Substitutions in a minibinder against a fungal peptidylprolyl isomerase

The target was a peptidylprolyl isomerase from Aspergillaceae, or possibly one domain of it.

Target sequence: MGVTKQTISPGNGTDFPNPGSMCAIDYTGALYDPSRADNHFMGKEFDSSRSRGPLEVNIGIGKVIKGWDQGVLQMSLGERAILTISSDSAYGQRGFAGLIPAHSDLVFDCHLVSIDGKSI

The site centred on a hydrophobic pocket formed by target residues including Y27, F46, V64, I65, W68, Y91 and F108. Around it lay the target's L55–V57 strand, a loop bearing F96, and the charged D47, R52, E56, K63 and R94.

The 89-residue starting binder: EELREEVTVTFEDARGVTEEEIARRIKEGLSLLKGPEPIVVMVKHVTVEIRRKFIRVLEKMVKDEIIEDYMQAHAGNGAFVVEVLKRKQ

Modelled complex:
Amino acid sequence: MGVTKQTISPGNGTDFPNPGSMCAIDYTGALYDPSRADNHFMGKEFDSSRSRGPLEVNIGIGKVIKGWDQGVLQMSLGERAILTISSDSAYGQRGFAGLIPAHSDLVFDCHLVSIDGKSI
Amino acid sequence: EELREEVTVTFEDARGVTEEEIARRIKEGLSLLKGPEPIVVMVKHVTVEIRRKFIRVLEKMVKDEIIEDYMQAHAGNGAFVVEVLKRKQ
């Protein structure tokens, strides 16, 4: 599996996104760093939603990287989780210019704030 | 005019930018791209309302078959970033 989810704070355990659900997600994304077990293996940060507010996106239909599509579908409303995503489920061989090198594994600290307008 | 291997369309300040201008700038970027890769659209200093405006434009461009699809990137260092897929001929 190209994504591993570690729950930090549970959600409601009943409301899960379906493919195509409009989800609002607060996140911080960092490069995977095996020396940072003290911080969920989060190395150098390359993005966060802090300045923009939660990302609003349809999940499960290819509007985000595969690891997000797969990982967020496993989260319930209100859950905060660490998604560890292999490069082939992220930006792969290409990377993302200036921020994410080729073949980078990524770690995202995600909070699922709403599903289709429903929040806790 | 020279085609490029990579194209980025950057909106340094999108306040007051019309949906027509957004679409125009994206179409222009697509016309400069040599290969099949997506163009990158980067919006600095985005608000929720501005982000939603860009998404409305992109959704309409998909519906009108001007672009194949788009994908939101999680790698903008705080900017709102989308990859826009050029339609094949």

No experiments stand behind these structures or binding outcomes; all are predictions. Each candidate carried binder substitutions made on the best design so far.

1. R51Y/G76Y changed a helix arginine that formed a salt bridge with target E56 and a loop glycine whose backbone hydrogen-bonded to target D47. The prediction flagged the pair as probably far looser than the starting design. No reliable pose emerged. Losing the salt bridge or crowding the loop could each have been responsible.

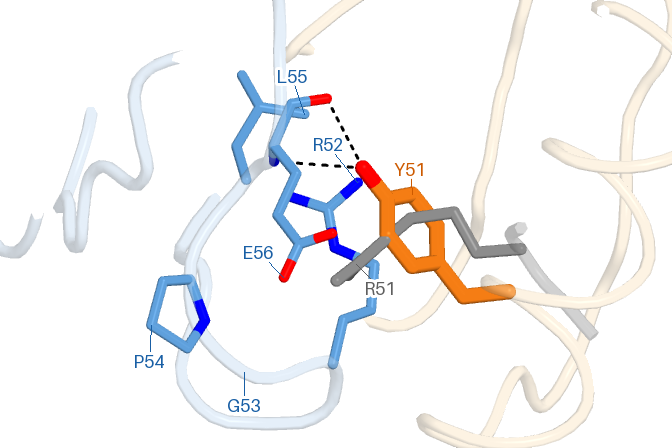
R51Y beside target R52, P54 and E56, with the old side chain gray, the new one orange and target residues blue. Here and below, any dashes link polar atoms that lie close in one sampled model; some don't hold up in repeat predictions, and the text doesn't count them.

2. E59K/E83Q replaced a helix glutamate that grazed target K63 and a strand glutamate that paired with target R94 and lay against F96. The substitutions left predicted binding about as it was and were not kept. Q83 still touched target F96, while binder E37 took up a salt bridge with target R94, perhaps compensating for the lost one.

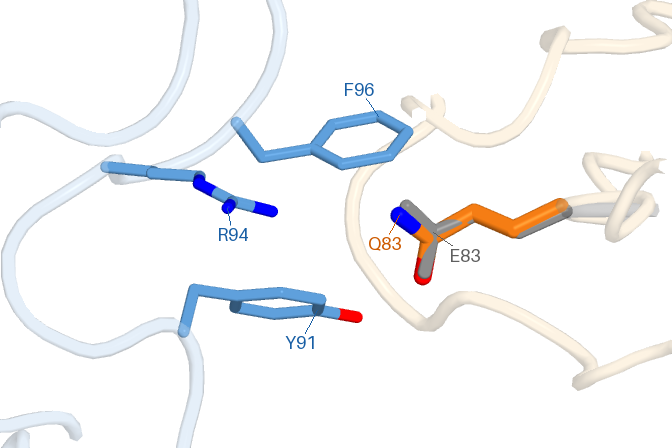
E83Q with target Y91, R94 and F96.

3. F80L/E83R altered the same glutamate and a strand phenylalanine that brushed target R52. Carrying these, the binder was expected to attach less firmly. Neither new residue held a steady contact, and binder H74 lost touch with target Y27. Arginine may have been repelled by target R94, though the smaller leucine could also have contributed.

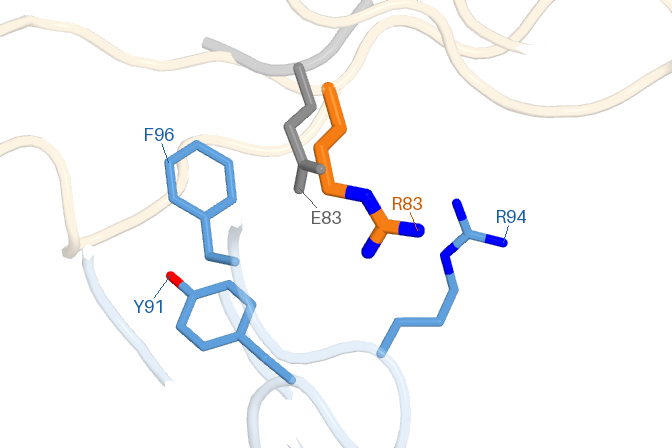
E83R near target R94 and F96.

4. M71V/Q72S changed adjacent strand residues: M71 rested on target K63 and V64, while Q72 touched target V57 and hydrogen-bonded to the backbones of E56 and K63. With these in place, modelled binding was far weaker, and the pose was uncertain. The shorter side chains may have failed to reach the target's V57 and V64.

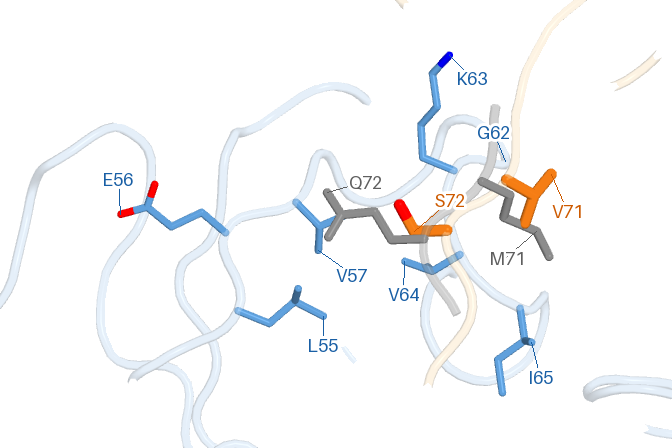
M71V/Q72S with target E56, V57, K63 and V64.

5. R51L/G76H returned to the arginine paired with target E56 and the glycine bonded to target D47. This variant, by prediction, might well bind far less tightly than the starting design. It had no dependable pose. As in the first candidate, charge was lost and loop bulk added together, so their effects could not be separated.

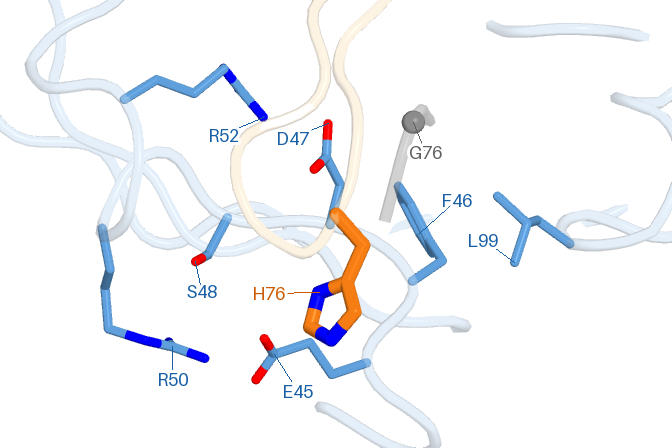
G76H laid onto the earlier design's pose, near target F46, D47 and R52.

6. Y70D/G78Q replaced a strand tyrosine lying against target K63 and a loop glycine whose backbone bonded to target D47, S51 and R52. The pair was flagged as probably far looser in the model, with no convincing placement. An acid might seem suited to a neighbouring lysine, but it gave up the ring's packing, and glutamine may have distorted a closely fitted turn.

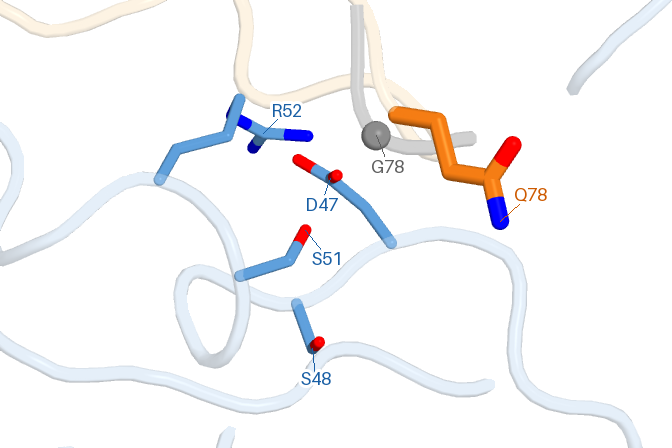
G78Q beside target D47, S51 and R52.

7. H74Y/N77M changed the loop histidine seated among target Y27, V64, I65, W68 and F108, and an asparagine that touched target L99 and made backbone hydrogen bonds with F46 and D47. The substitutions greatly weakened predicted binding, leaving the pose unresolved. Tyrosine was plausibly too large for the pocket, although methionine could also have upset the turn.

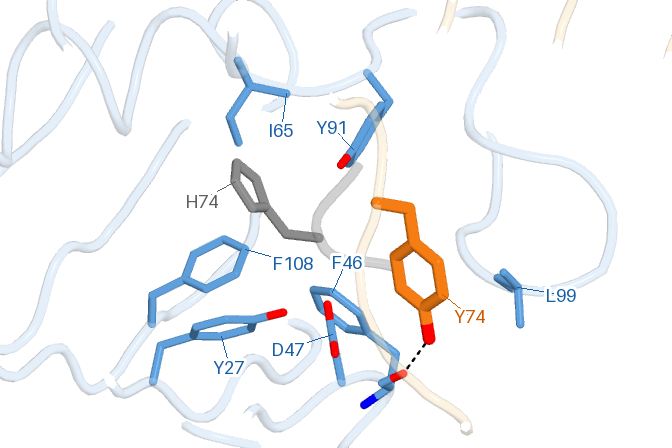
H74Y among target Y27, I65, Y91 and F108.

8. Q72L/E83Q altered the glutamine beside target E56 and V57 and the glutamate paired with target R94. Carrying both, the binder was predicted to attach with about equal firmness, so the starting design stayed. L72 lay against target L55 and V57 and kept its backbone bond to K63. Hydrophobic packing may have replaced the lost hydrogen bond, and the charge at binder position 83 again looked dispensable.

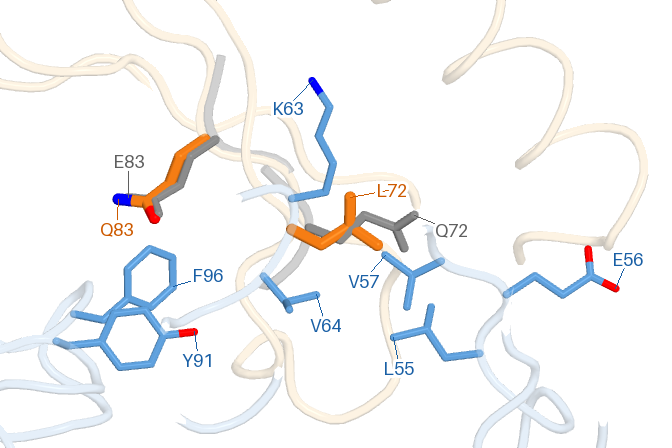
Q72L/E83Q with target L55, V57, K63 and F96.

9. V40D/E83Y replaced a strand valine at the fringe of target F96 and the glutamate that touched target F96 and R94. With these in place, computed binding was far weaker, and no trustworthy pose was found. Aspartate suits neither a strand nor an aromatic neighbour, and tyrosine may have added unwelcome bulk.

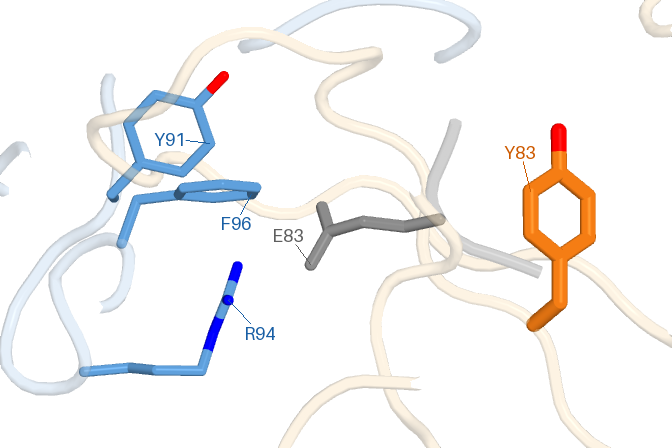
E83Y laid onto the earlier design's pose, near target R94 and F96.

10. Y70E/A73Y changed the tyrosine against target K63 and a loop alanine against target F96. The modelled variant might well bind far less tightly than the starting design. Its placement was uncertain. An acid at binder position 70 had again accompanied a large loss, though the tyrosine at 73 could also have crowded the pocket's rim.

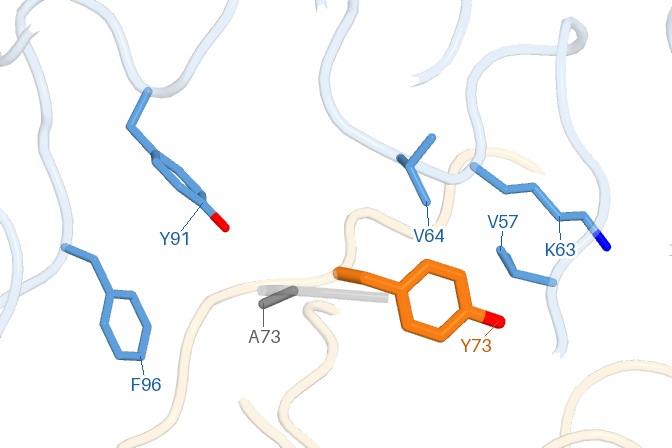
A73Y near target V64, Y91 and F96.

11. R52K/F80L replaced the binder's R52, a helix residue salt-bridged to target E56, and the phenylalanine that skimmed the target's own R52. The prediction flagged this candidate as probably looser, without a reliable pose. Lysine kept the charge but may have lacked arginine's reach. F80L had now appeared in two weaker candidates, casting suspicion on the loss of the ring.

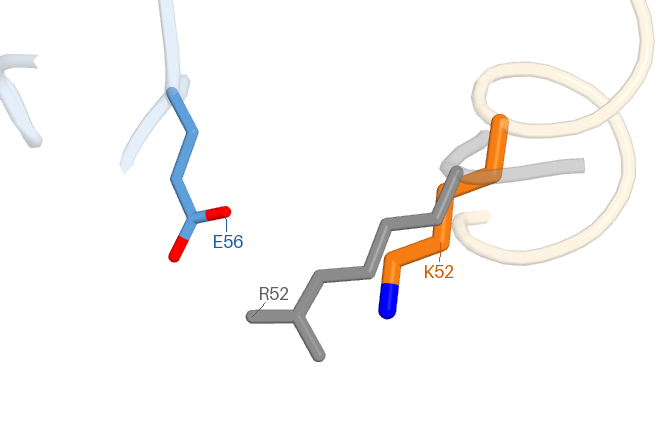
Binder R52K with target E56.

12. A75L/G76Q changed neighbouring loop residues whose backbones bonded to target D47; the alanine also touched target F96 and I100. The substitutions sharply weakened predicted binding, and no pose could be trusted. Every replacement of G76 had accompanied a large loss, suggesting that the turn needed glycine, though leucine may also have been too long.

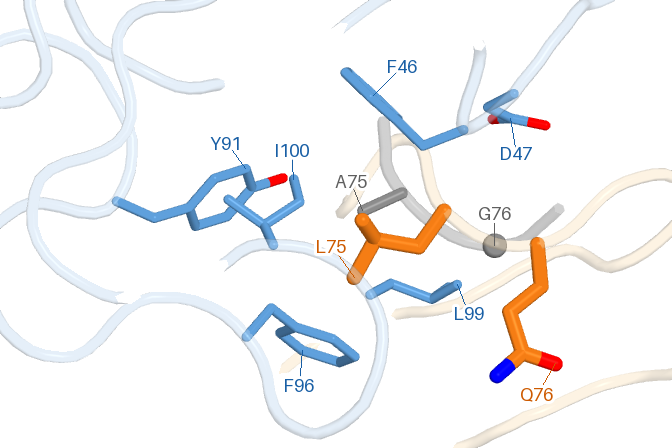
A75L/G76Q with target F46, D47, F96 and I100.

13. M71L/F80Y altered the methionine on target K63 and V64 and the phenylalanine near target R52. Carrying these, the binder was expected to attach about as firmly as before, and they were not retained. L71 preserved the methionine's contacts, and Y80 settled against target L55. A long hydrophobic side chain at 71 and an aromatic ring at 80 seemed acceptable.

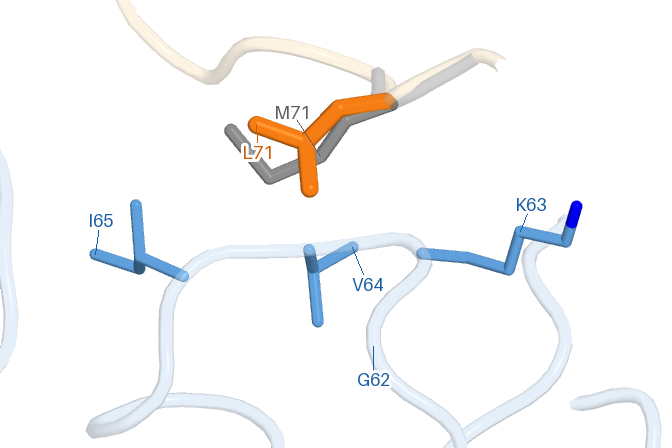
M71L beside target K63, V64 and I65.

14. V48I/H74P replaced a helix valine that grazed target R52 and the pocket histidine, whose backbone also bonded to target Y91. With these in place, predicted binding was far stronger, and this became the best design so far. P74 nestled against target Y27, W68 and F108 without the Y91 bond, while I48 only brushed target R52 and E56. Proline was the likelier cause, though it was not tested alone. Its compact nonpolar ring suits an aromatic pocket, can stiffen a loop, and matches the residue such enzymes act on.

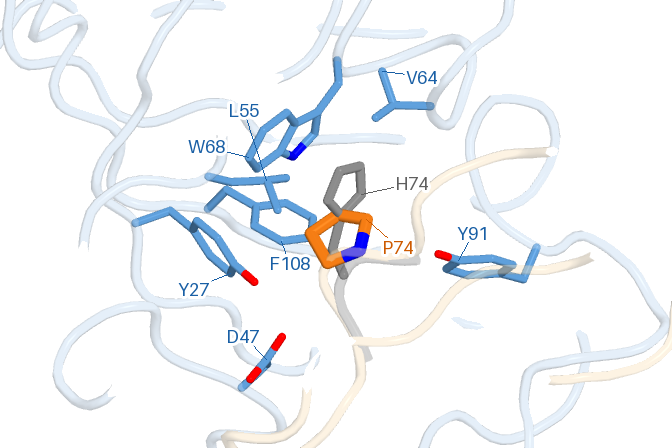
H74P among target Y27, W68, Y91 and F108.

15. E37D/A79V, made on this new design, changed a loop glutamate just within reach of target R94 and an alanine whose backbone bonded to target R52. The variant was predicted to bind far less tightly than the best design so far. No credible pose remained. The old contacts did little to explain so large a loss, though a branched valine may have strained the turn.

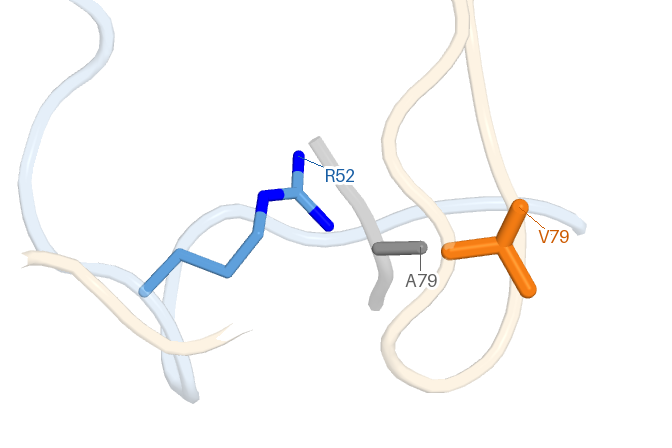
A79V beside target R52.

16. A75V/F80Y replaced the alanine, which now touched target F46, Y91 and F96, and the phenylalanine, which now lay on target L55. The pair was flagged as probably tighter in the model and was carried forward. V75 kept the alanine's contacts and reached target I100, Y80 stayed on target L55, and binder P74 gained contact with target V64. Valine plausibly filled a small hydrophobic gap without leucine's length. F80Y had earlier been part of a neutral pair, which pointed to valine without isolating it.

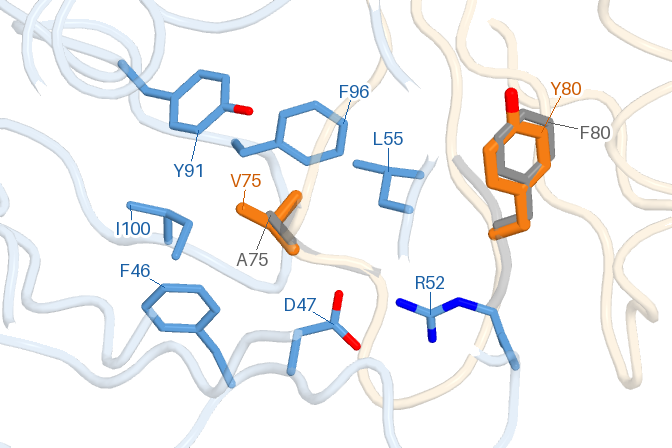
A75V/F80Y with target F46, L55, Y91, F96 and I100.

17. A73H/V81I changed a loop alanine and a strand valine, both resting on target F96. The substitutions left predicted binding essentially unchanged and were not kept. Both still touched target F96, and H73 added packing and a hydrogen bond with target Y91. Binder V40 and P74 lost contact with target F96 and V64, respectively, perhaps cancelling the gain.

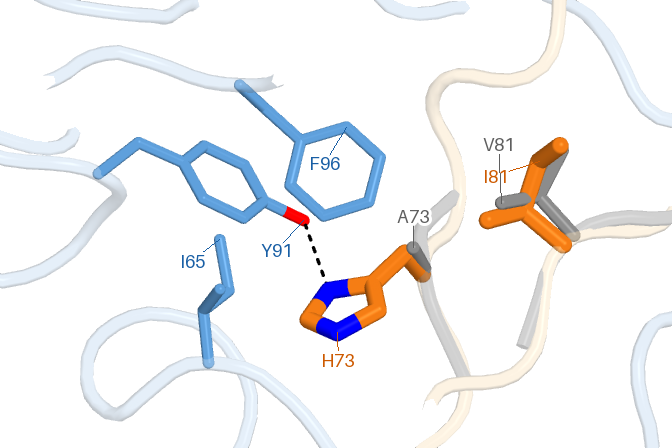
A73H/V81I with target I65, Y91 and F96.

The best design overall was candidate 16, carrying V48I/H74P/A75V/F80Y. It was predicted to bind far more tightly than the starting design, with a confidently modelled interface.

Final sequence: EELREEVTVTFEDARGVTEEEIARRIKEGLSLLKGPEPIVVMVKHVTIEIRRKFIRVLEKMVKDEIIEDYMQAPVGNGAYVVEVLKRKQ

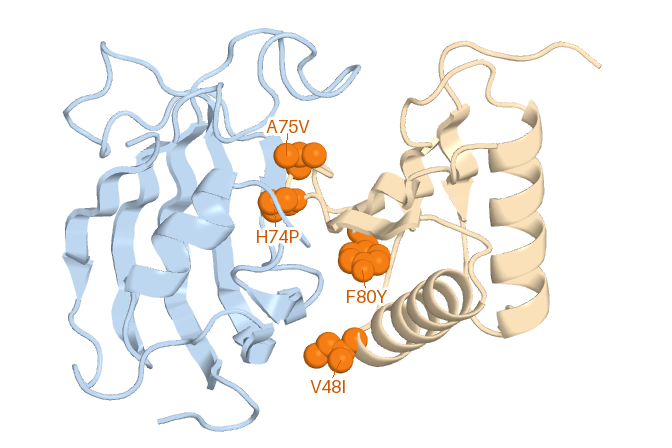
The final complex, with the target pale blue, the binder pale orange and side chains that differ from the start as orange spheres.

For this target, the predictions favored a compact hydrophobic loop tip: proline at binder position 74 against target Y27, V64, W68 and F108, and valine at 75 against target F46, Y91, F96 and I100. They favored keeping binder G76, N77 and G78, whose backbones gripped target D47, along with a small residue at 79.

Around the pocket, they favored binder arginines at 51 and 52 facing target E56, and tyrosine at 70 against target K63. Methionine or leucine suited binder position 71, glutamine or leucine 72, alanine or histidine 73, an aromatic ring 80, and glutamate or glutamine 83.

The changes to avoid, judging by predicted binding, were bulk in the 74–79 loop, acids at 40 or 70, shortened side chains at 71 and 72, leucine at 80, and arginine or tyrosine at 83. Because all substitutions came in pairs, each single-position preference remained an inference.